Review of a nanobody design against a Vibrionaceae chemotaxis protein

The starting design was a 124-residue nanobody that sat against a largely beta-strand surface of a chemotaxis protein from Vibrionaceae, using all three CDR loops and part of its framework. All structures and binding effects described here were computed, and none was tested experimentally.

Target sequence: MIISGQILSETDLQIKTRTNPNTGEVTKTGSMRLLTLDPTDIIDVRISTEQMNAGAIDALKKFIGKQTDFKIAYRNFSFADDNGKHIAMSGFNLVELPKQA

Starting nanobody, numbered sequentially rather than by an antibody scheme: EVQLLESGGGEVQPGGSLRLSCAASGFTFSDSYMSWYRQAPGKQREWVSYISDGGTKLYAESVKGRFTISRDNAKNTLYLQMSSLRAEDTAVYYCAKLSGEGPWAMALGEADVWGQGTLVTVKP

The binder's Asp31, Tyr33, Asp53 and Glu101 faced the patch around target Arg18 and Asn20. In CDR2, Lys57 and Tyr59 made backbone hydrogen bonds to target Asp82 and Ala80. CDR3 lay across target Phe77, Phe79 and Met89 and reached target Arg46 and Arg75. Each round modified the best design so far, called the baseline.

Round 1 put valine in place of Thr28 in CDR1 and arginine in place of Lys57 in CDR2. Thr28 had only grazed target Thr23 and Glu25, while Lys57 had rested against target Asp82. The pair seemed not to matter for predicted binding, and the baseline stayed. Val28 settled against target Thr23, and Arg57 formed a salt bridge with target Asp82. However, the backbone bond to Asp82 disappeared, as did binder Asp31's contacts with Thr23, so gains and losses may have cancelled.

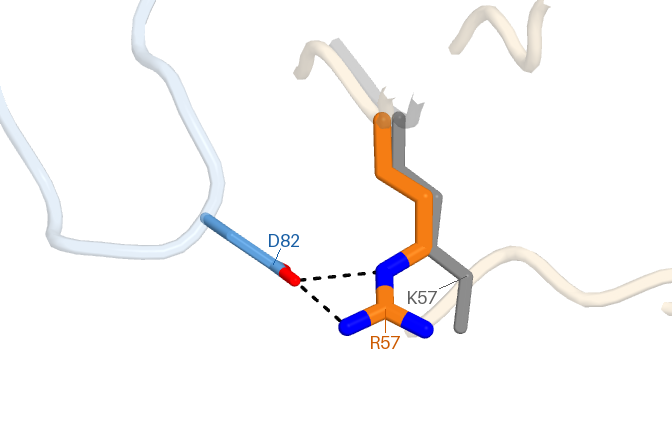
Arginine in place of Lys57 beside target Asp82, with the old side chain gray, the new one orange and the target's residues blue. The close-ups each come from a single predicted structure, whose polar contacts are dashed; the text follows the consensus of the predictions, so the two can differ.

Round 2 tried isoleucine in place of Leu58, a CDR2 residue lying against target Phe79 and Asp81. The prediction was a large loss in affinity, and the change was dropped. The variant could not be placed reliably, leaving no contacts to inspect. Isoleucine branches closer to the backbone than leucine, which suggests that this site depended on shape as well as hydrophobicity.

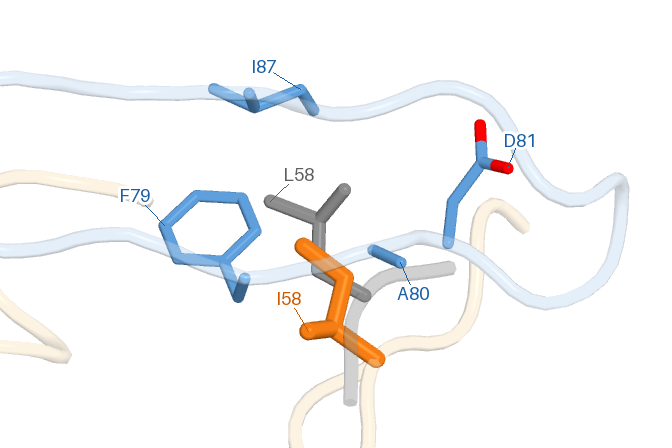
Isoleucine in place of Leu58, with target Phe79, Ala80, Asp81 and Ile87.

Round 3 combined phenylalanine in place of Tyr59 in CDR2 with leucine in place of Ala107 in CDR3. Tyr59 had bonded through its backbone to target Ala80, and Ala107 had touched target Phe77. The complex was expected to be less stable with these changes, and neither was kept. Phe59 retained the backbone bond and added contact with target Asp81 and Asp82, while Leu107 reached target Phe77, Phe79 and Met89. Elsewhere, binder Tyr33 and Asp53 lost their hydrogen bonds to target Arg18 and Asn20. The extra packing may have shifted the binder at the expense of those bonds, though neither change could be blamed alone.

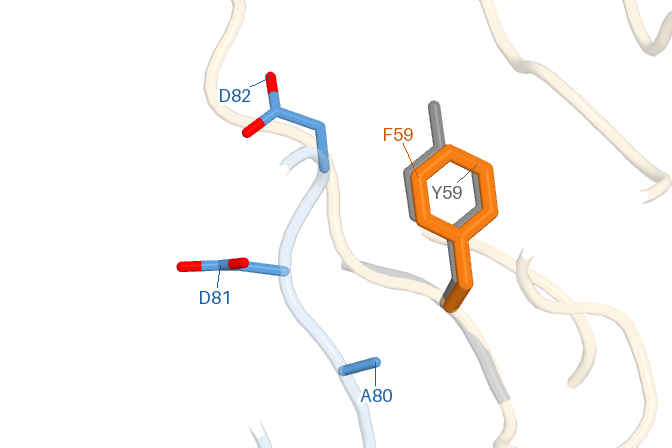
Phenylalanine in place of Tyr59, with target Ala80, Asp81 and Asp82.

Round 4 put tyrosine in place of Leu58, the CDR2 neighbor of target Phe79 and Asp81. Its modeled binding was judged better, and it became the baseline. Tyr58 kept both partners, and binder Trp104 gained contact with target Asn93. A flat ring probably fitted against Phe79 better than either branched aliphatic side chain, with a hydroxyl compatible with the polar surroundings.

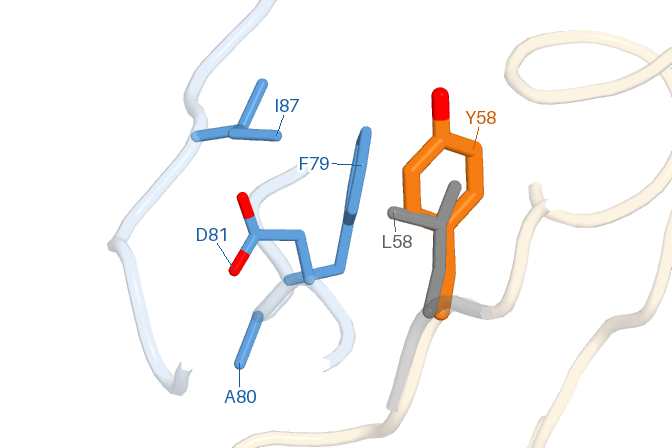
Tyrosine in place of Leu58, with target Phe79, Ala80, Asp81 and Ile87.

Round 5 introduced glutamate in place of Tyr33 in CDR1 and valine in place of Met106 in CDR3. Tyr33 had lain against target Arg18 and hydrogen bonded to it and to target Thr27, while Met106 had touched target Phe79. The variant was predicted to rank far below the baseline and was set aside. Glu33 hardly reached Arg18, Val106 met target Phe77 instead of Phe79, and binder Asp31 and Asp53 lost hydrogen bonds to target Thr23 and Asn20. A complementary charge apparently could not replace the tyrosine's reach and packing, although the valine may have shared the blame.

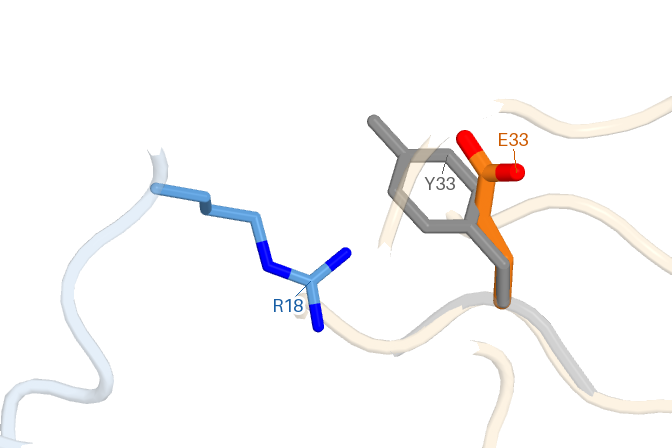
Glutamate in place of Tyr33 near target Arg18, with the old binder laid onto the new pose.

Round 6 tested asparagine in place of Trp104, the CDR3 residue spanning target Arg46, Arg75, Met89, Ser90, Gly91 and Asn93. This was predicted to reduce affinity sharply, so tryptophan stayed. No dependable bound arrangement emerged. A small polar amide presumably could not cover the broad surface that the indole ring had occupied.

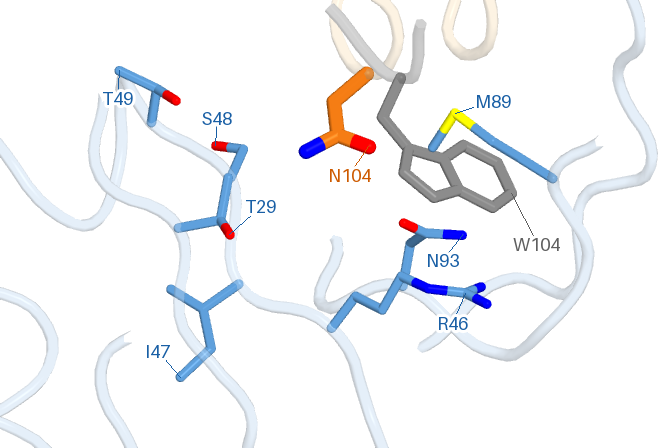
Asparagine in place of Trp104, with target Thr29, Arg46, Ile47, Ser48, Thr49, Met89 and Asn93.

Round 7 paired aspartate in place of Thr28 in CDR1 with glycine in place of Glu110 in CDR3. Thr28 had no consistent partner, whereas Glu110 had formed a salt bridge with target Arg46. The pair seemed to hurt predicted binding badly and was rejected. The binder's position became uncertain. Losing the salt bridge and loosening CDR3 is a plausible explanation, but a new acid near target Glu25 could also have contributed.

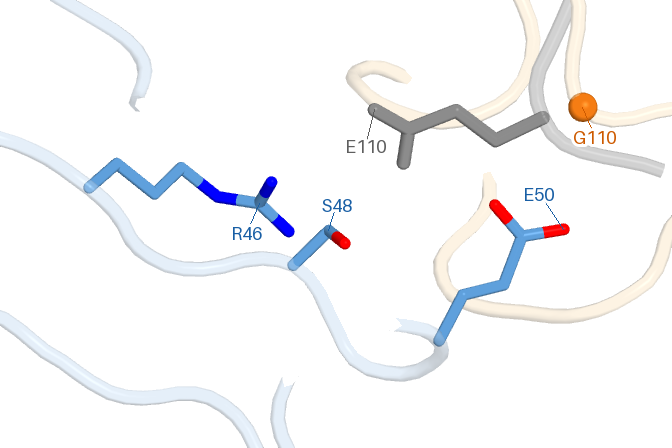
Glycine in place of Glu110, with target Arg46, Ser48 and Glu50.

Round 8 put tryptophan in place of Tyr33, CDR1's hydrogen-bonding partner for target Arg18 and Thr27. The modeling pointed to a large loss in affinity, and tyrosine was retained. There was no trustworthy placement to examine. Tryptophan is bulkier and lacks the hydroxyl, so this result and the earlier glutamate variant suggest that the site needed tyrosine's particular size and bonding geometry.

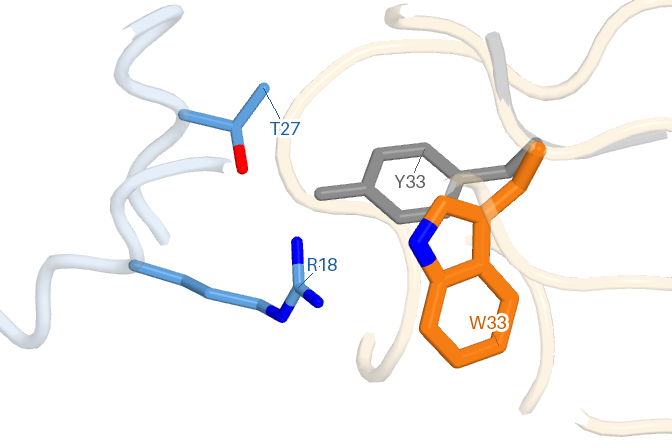
Tryptophan in place of Tyr33 near target Arg18 and Thr27, with the variant laid onto the earlier design's pose.

Round 9 tried arginine in place of Ser99, a CDR3 residue that had just brushed Thr49 and Glu50 in a target helix. The computed complex was less stable, and the baseline stood. Arg99 did lean on Thr49 and form a salt bridge with Glu50, so the contacts did not explain the result. Ordering and desolvating a long charged side chain may have cost more than the bridge returned.

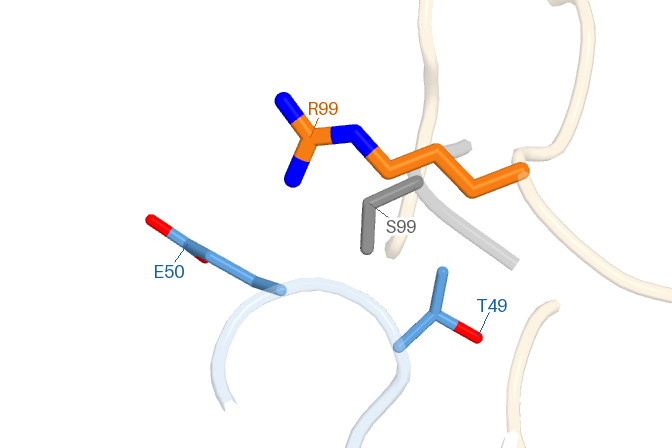
Arginine in place of Ser99, with target Thr49 and Glu50.

Round 10 put arginine in place of Tyr58, whose ring in CDR2 had met target Phe79 and Asp81. Predicted binding was judged far worse, and the change was discarded. Arg58 still touched Phe79 but no longer engaged Asp81, despite their opposite charges. Binder Pro103 also lost contact with Phe79, and binder Asp53 lost its hydrogen bond to target Asn20. The flexible, charged chain probably supported this patch less well than tyrosine or leucine had.

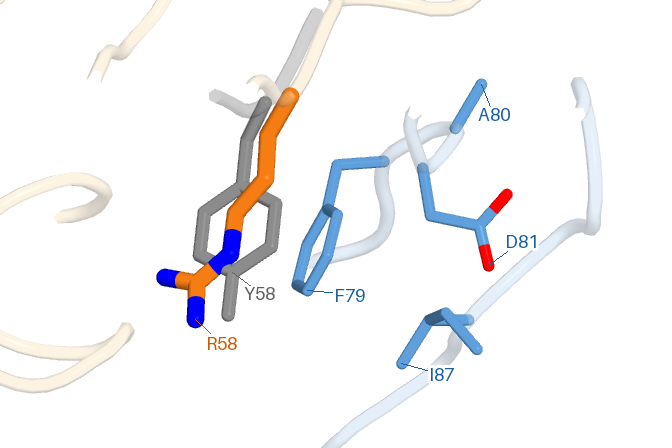
Arginine in place of Tyr58, with target Phe79, Ala80, Asp81 and Ile87.

Round 11 combined serine in place of Tyr58 with phenylalanine in place of Ala107. The tyrosine had covered target Phe79 and Asp81, and the alanine had sat against target Phe77. The variant was expected to rank far below the baseline and was not carried forward. Its bound position could not be established. Serine may have left a gap under CDR2, phenylalanine may have crowded CDR3, or both.

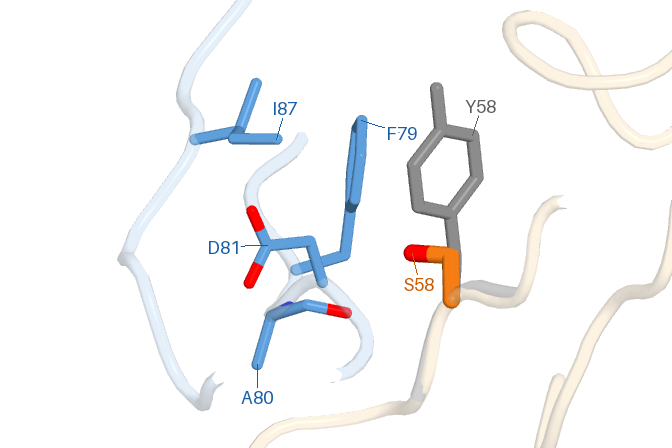
Serine in place of Tyr58 near target Phe79, Ala80, Asp81 and Ile87, with the variant laid onto the earlier design's pose.

Round 12 tested glutamate in place of Ala107, whose only partner had been target Phe77. This was predicted to enhance affinity, and it joined Tyr58 in the baseline. Glu107 kept the Phe77 contact, lay along target Arg75 and formed a salt bridge with it. Binder Tyr33 also gained packing against target Thr27. Glutamate likely suited this boundary between aromatic and basic surface, offering a slim carbon stem to one and a charged tip to the other. The leucine and phenylalanine tried here in paired changes could offer no such charge.

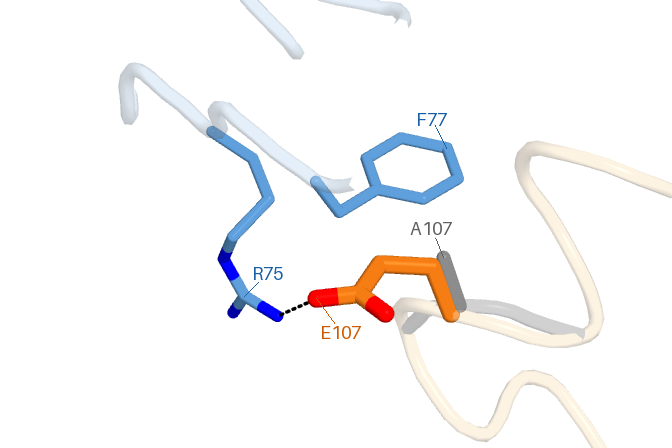
Glutamate in place of Ala107, with target Arg75 and Phe77.

Round 13 put arginine in place of Lys57 in CDR2 and proline in place of Glu101 in CDR3. Lys57 had touched target Asp82 and bonded to its backbone, while Glu101 had rested on target Arg18 in a salt bridge. The pair seemed to help predicted binding, and both entered the baseline. Arg57 added a salt bridge to Asp82, this time keeping the backbone bond. Pro101 gave up Arg18 and touched target Thr29. Proline may have stiffened CDR3 in a useful shape while binder Asp53 still balanced Arg18's charge. Arg57 had earlier been part of a neutral pair, but neither change was made alone, so the credit remained shared.

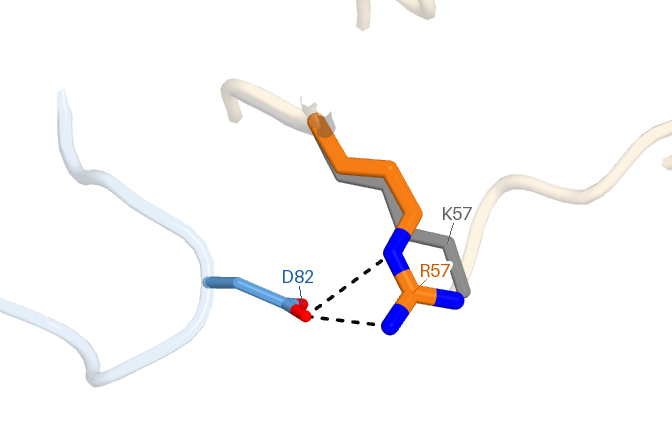
Arginine in place of Lys57, with target Asp82.

Round 14 tried leucine in place of Asp53, the CDR2 residue that had formed a salt bridge with target Arg18 and touched target Asn20. The computed result was a large loss in affinity, and aspartate stayed. The model gave no reliable view of the complex. With binder Glu101 already gone, the change probably deprived Arg18 of its remaining acidic partner and put a hydrophobic group into a polar patch.

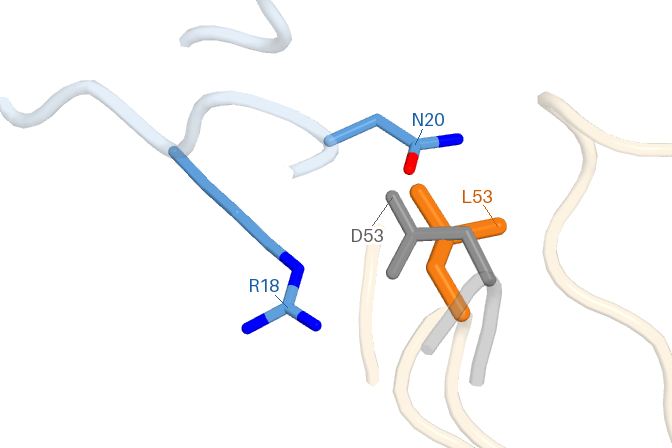
Leucine in place of Asp53 near target Arg18 and Asn20, with the variant laid onto the earlier design's pose.

Round 15 put threonine in place of Pro101, the CDR3 residue resting on target Thr29. The complex was expected to be much less stable, so proline was kept. The variant's placement was too uncertain to assign contacts. Threonine offered neither proline's backbone constraint nor the original glutamate's salt bridge, which may explain why it fared poorly where both had been accommodated.

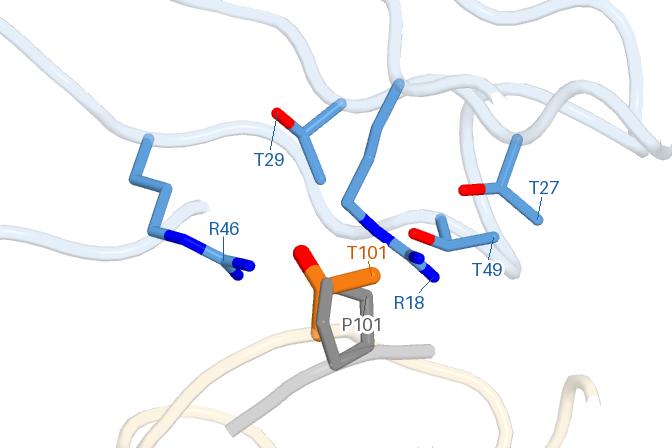
Threonine in place of Pro101, with target Arg18, Thr27, Thr29, Arg46 and Thr49.

Round 16 introduced aspartate in place of Leu108, a CDR3 residue lying against target Arg75 and Asn93. Its modeled binding was judged far worse, and the baseline was unchanged. Asp108 made no lasting contact with the target, although binder Met106 picked up target Phe77. The short acid probably could not replace leucine's packing, and neighboring binder Glu107, already paired with Arg75, may have repelled it.

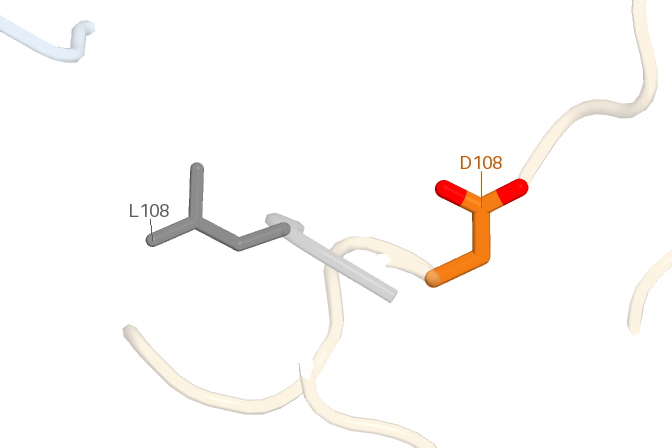
Aspartate in place of Leu108, with the old binder laid onto the new pose and no target residue near enough to be drawn.

The best design overall was the one from round 13, carrying arginine in place of Lys57, tyrosine in place of Leu58, proline in place of Glu101 and glutamate in place of Ala107. It was predicted to bind far better than the start, and its interface was modeled with confidence.

Final sequence: EVQLLESGGGEVQPGGSLRLSCAASGFTFSDSYMSWYRQAPGKQREWVSYISDGGTRYYAESVKGRFTISRDNAKNTLYLQMSSLRAEDTAVYYCAKLSGPGPWAMELGEADVWGQGTLVTVKP

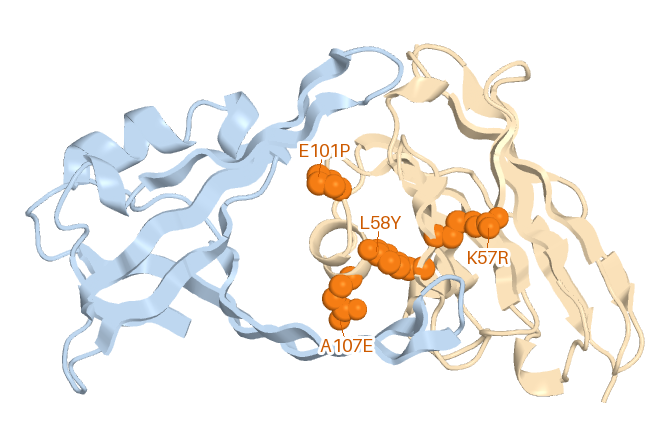
The whole final complex, with the target pale blue, the binder pale orange and the side chains that differ from the start as orange spheres.

For this target, the predictions favored close packing over its exposed strands, bordered by well-placed charges. On the binder, that meant a broad tryptophan at 104, a tyrosine ring at 58 against target Phe79, and a hydrophobic leucine at 108. Binder Trp47, Pro103 and Met106 also covered Phe79, though none was tested alone. Acids at binder positions 53, 107 and 110 matched target Arg18, Arg75 and Arg46, respectively, and tyrosine at 33 bonded to target Arg18 and Thr27. Binder Arg57 and Pro101 were favored together, with CDR2's backbone bonds to target Ala80 and Asp82 intact.

The predictions argued against shrinking the binder's aromatic contacts, removing the acids at 53 or 110, or trusting similar-looking swaps such as isoleucine at 58 and tryptophan at 33. Threonine at 101 fared poorly, as did bulky hydrophobic residues at 107, though those appeared only in paired changes. A nearby opposite charge was not enough to justify arginine at 58 or 99, or an acid at 33 or 108. New charges were favored only where they added a salt bridge while preserving the packing already there.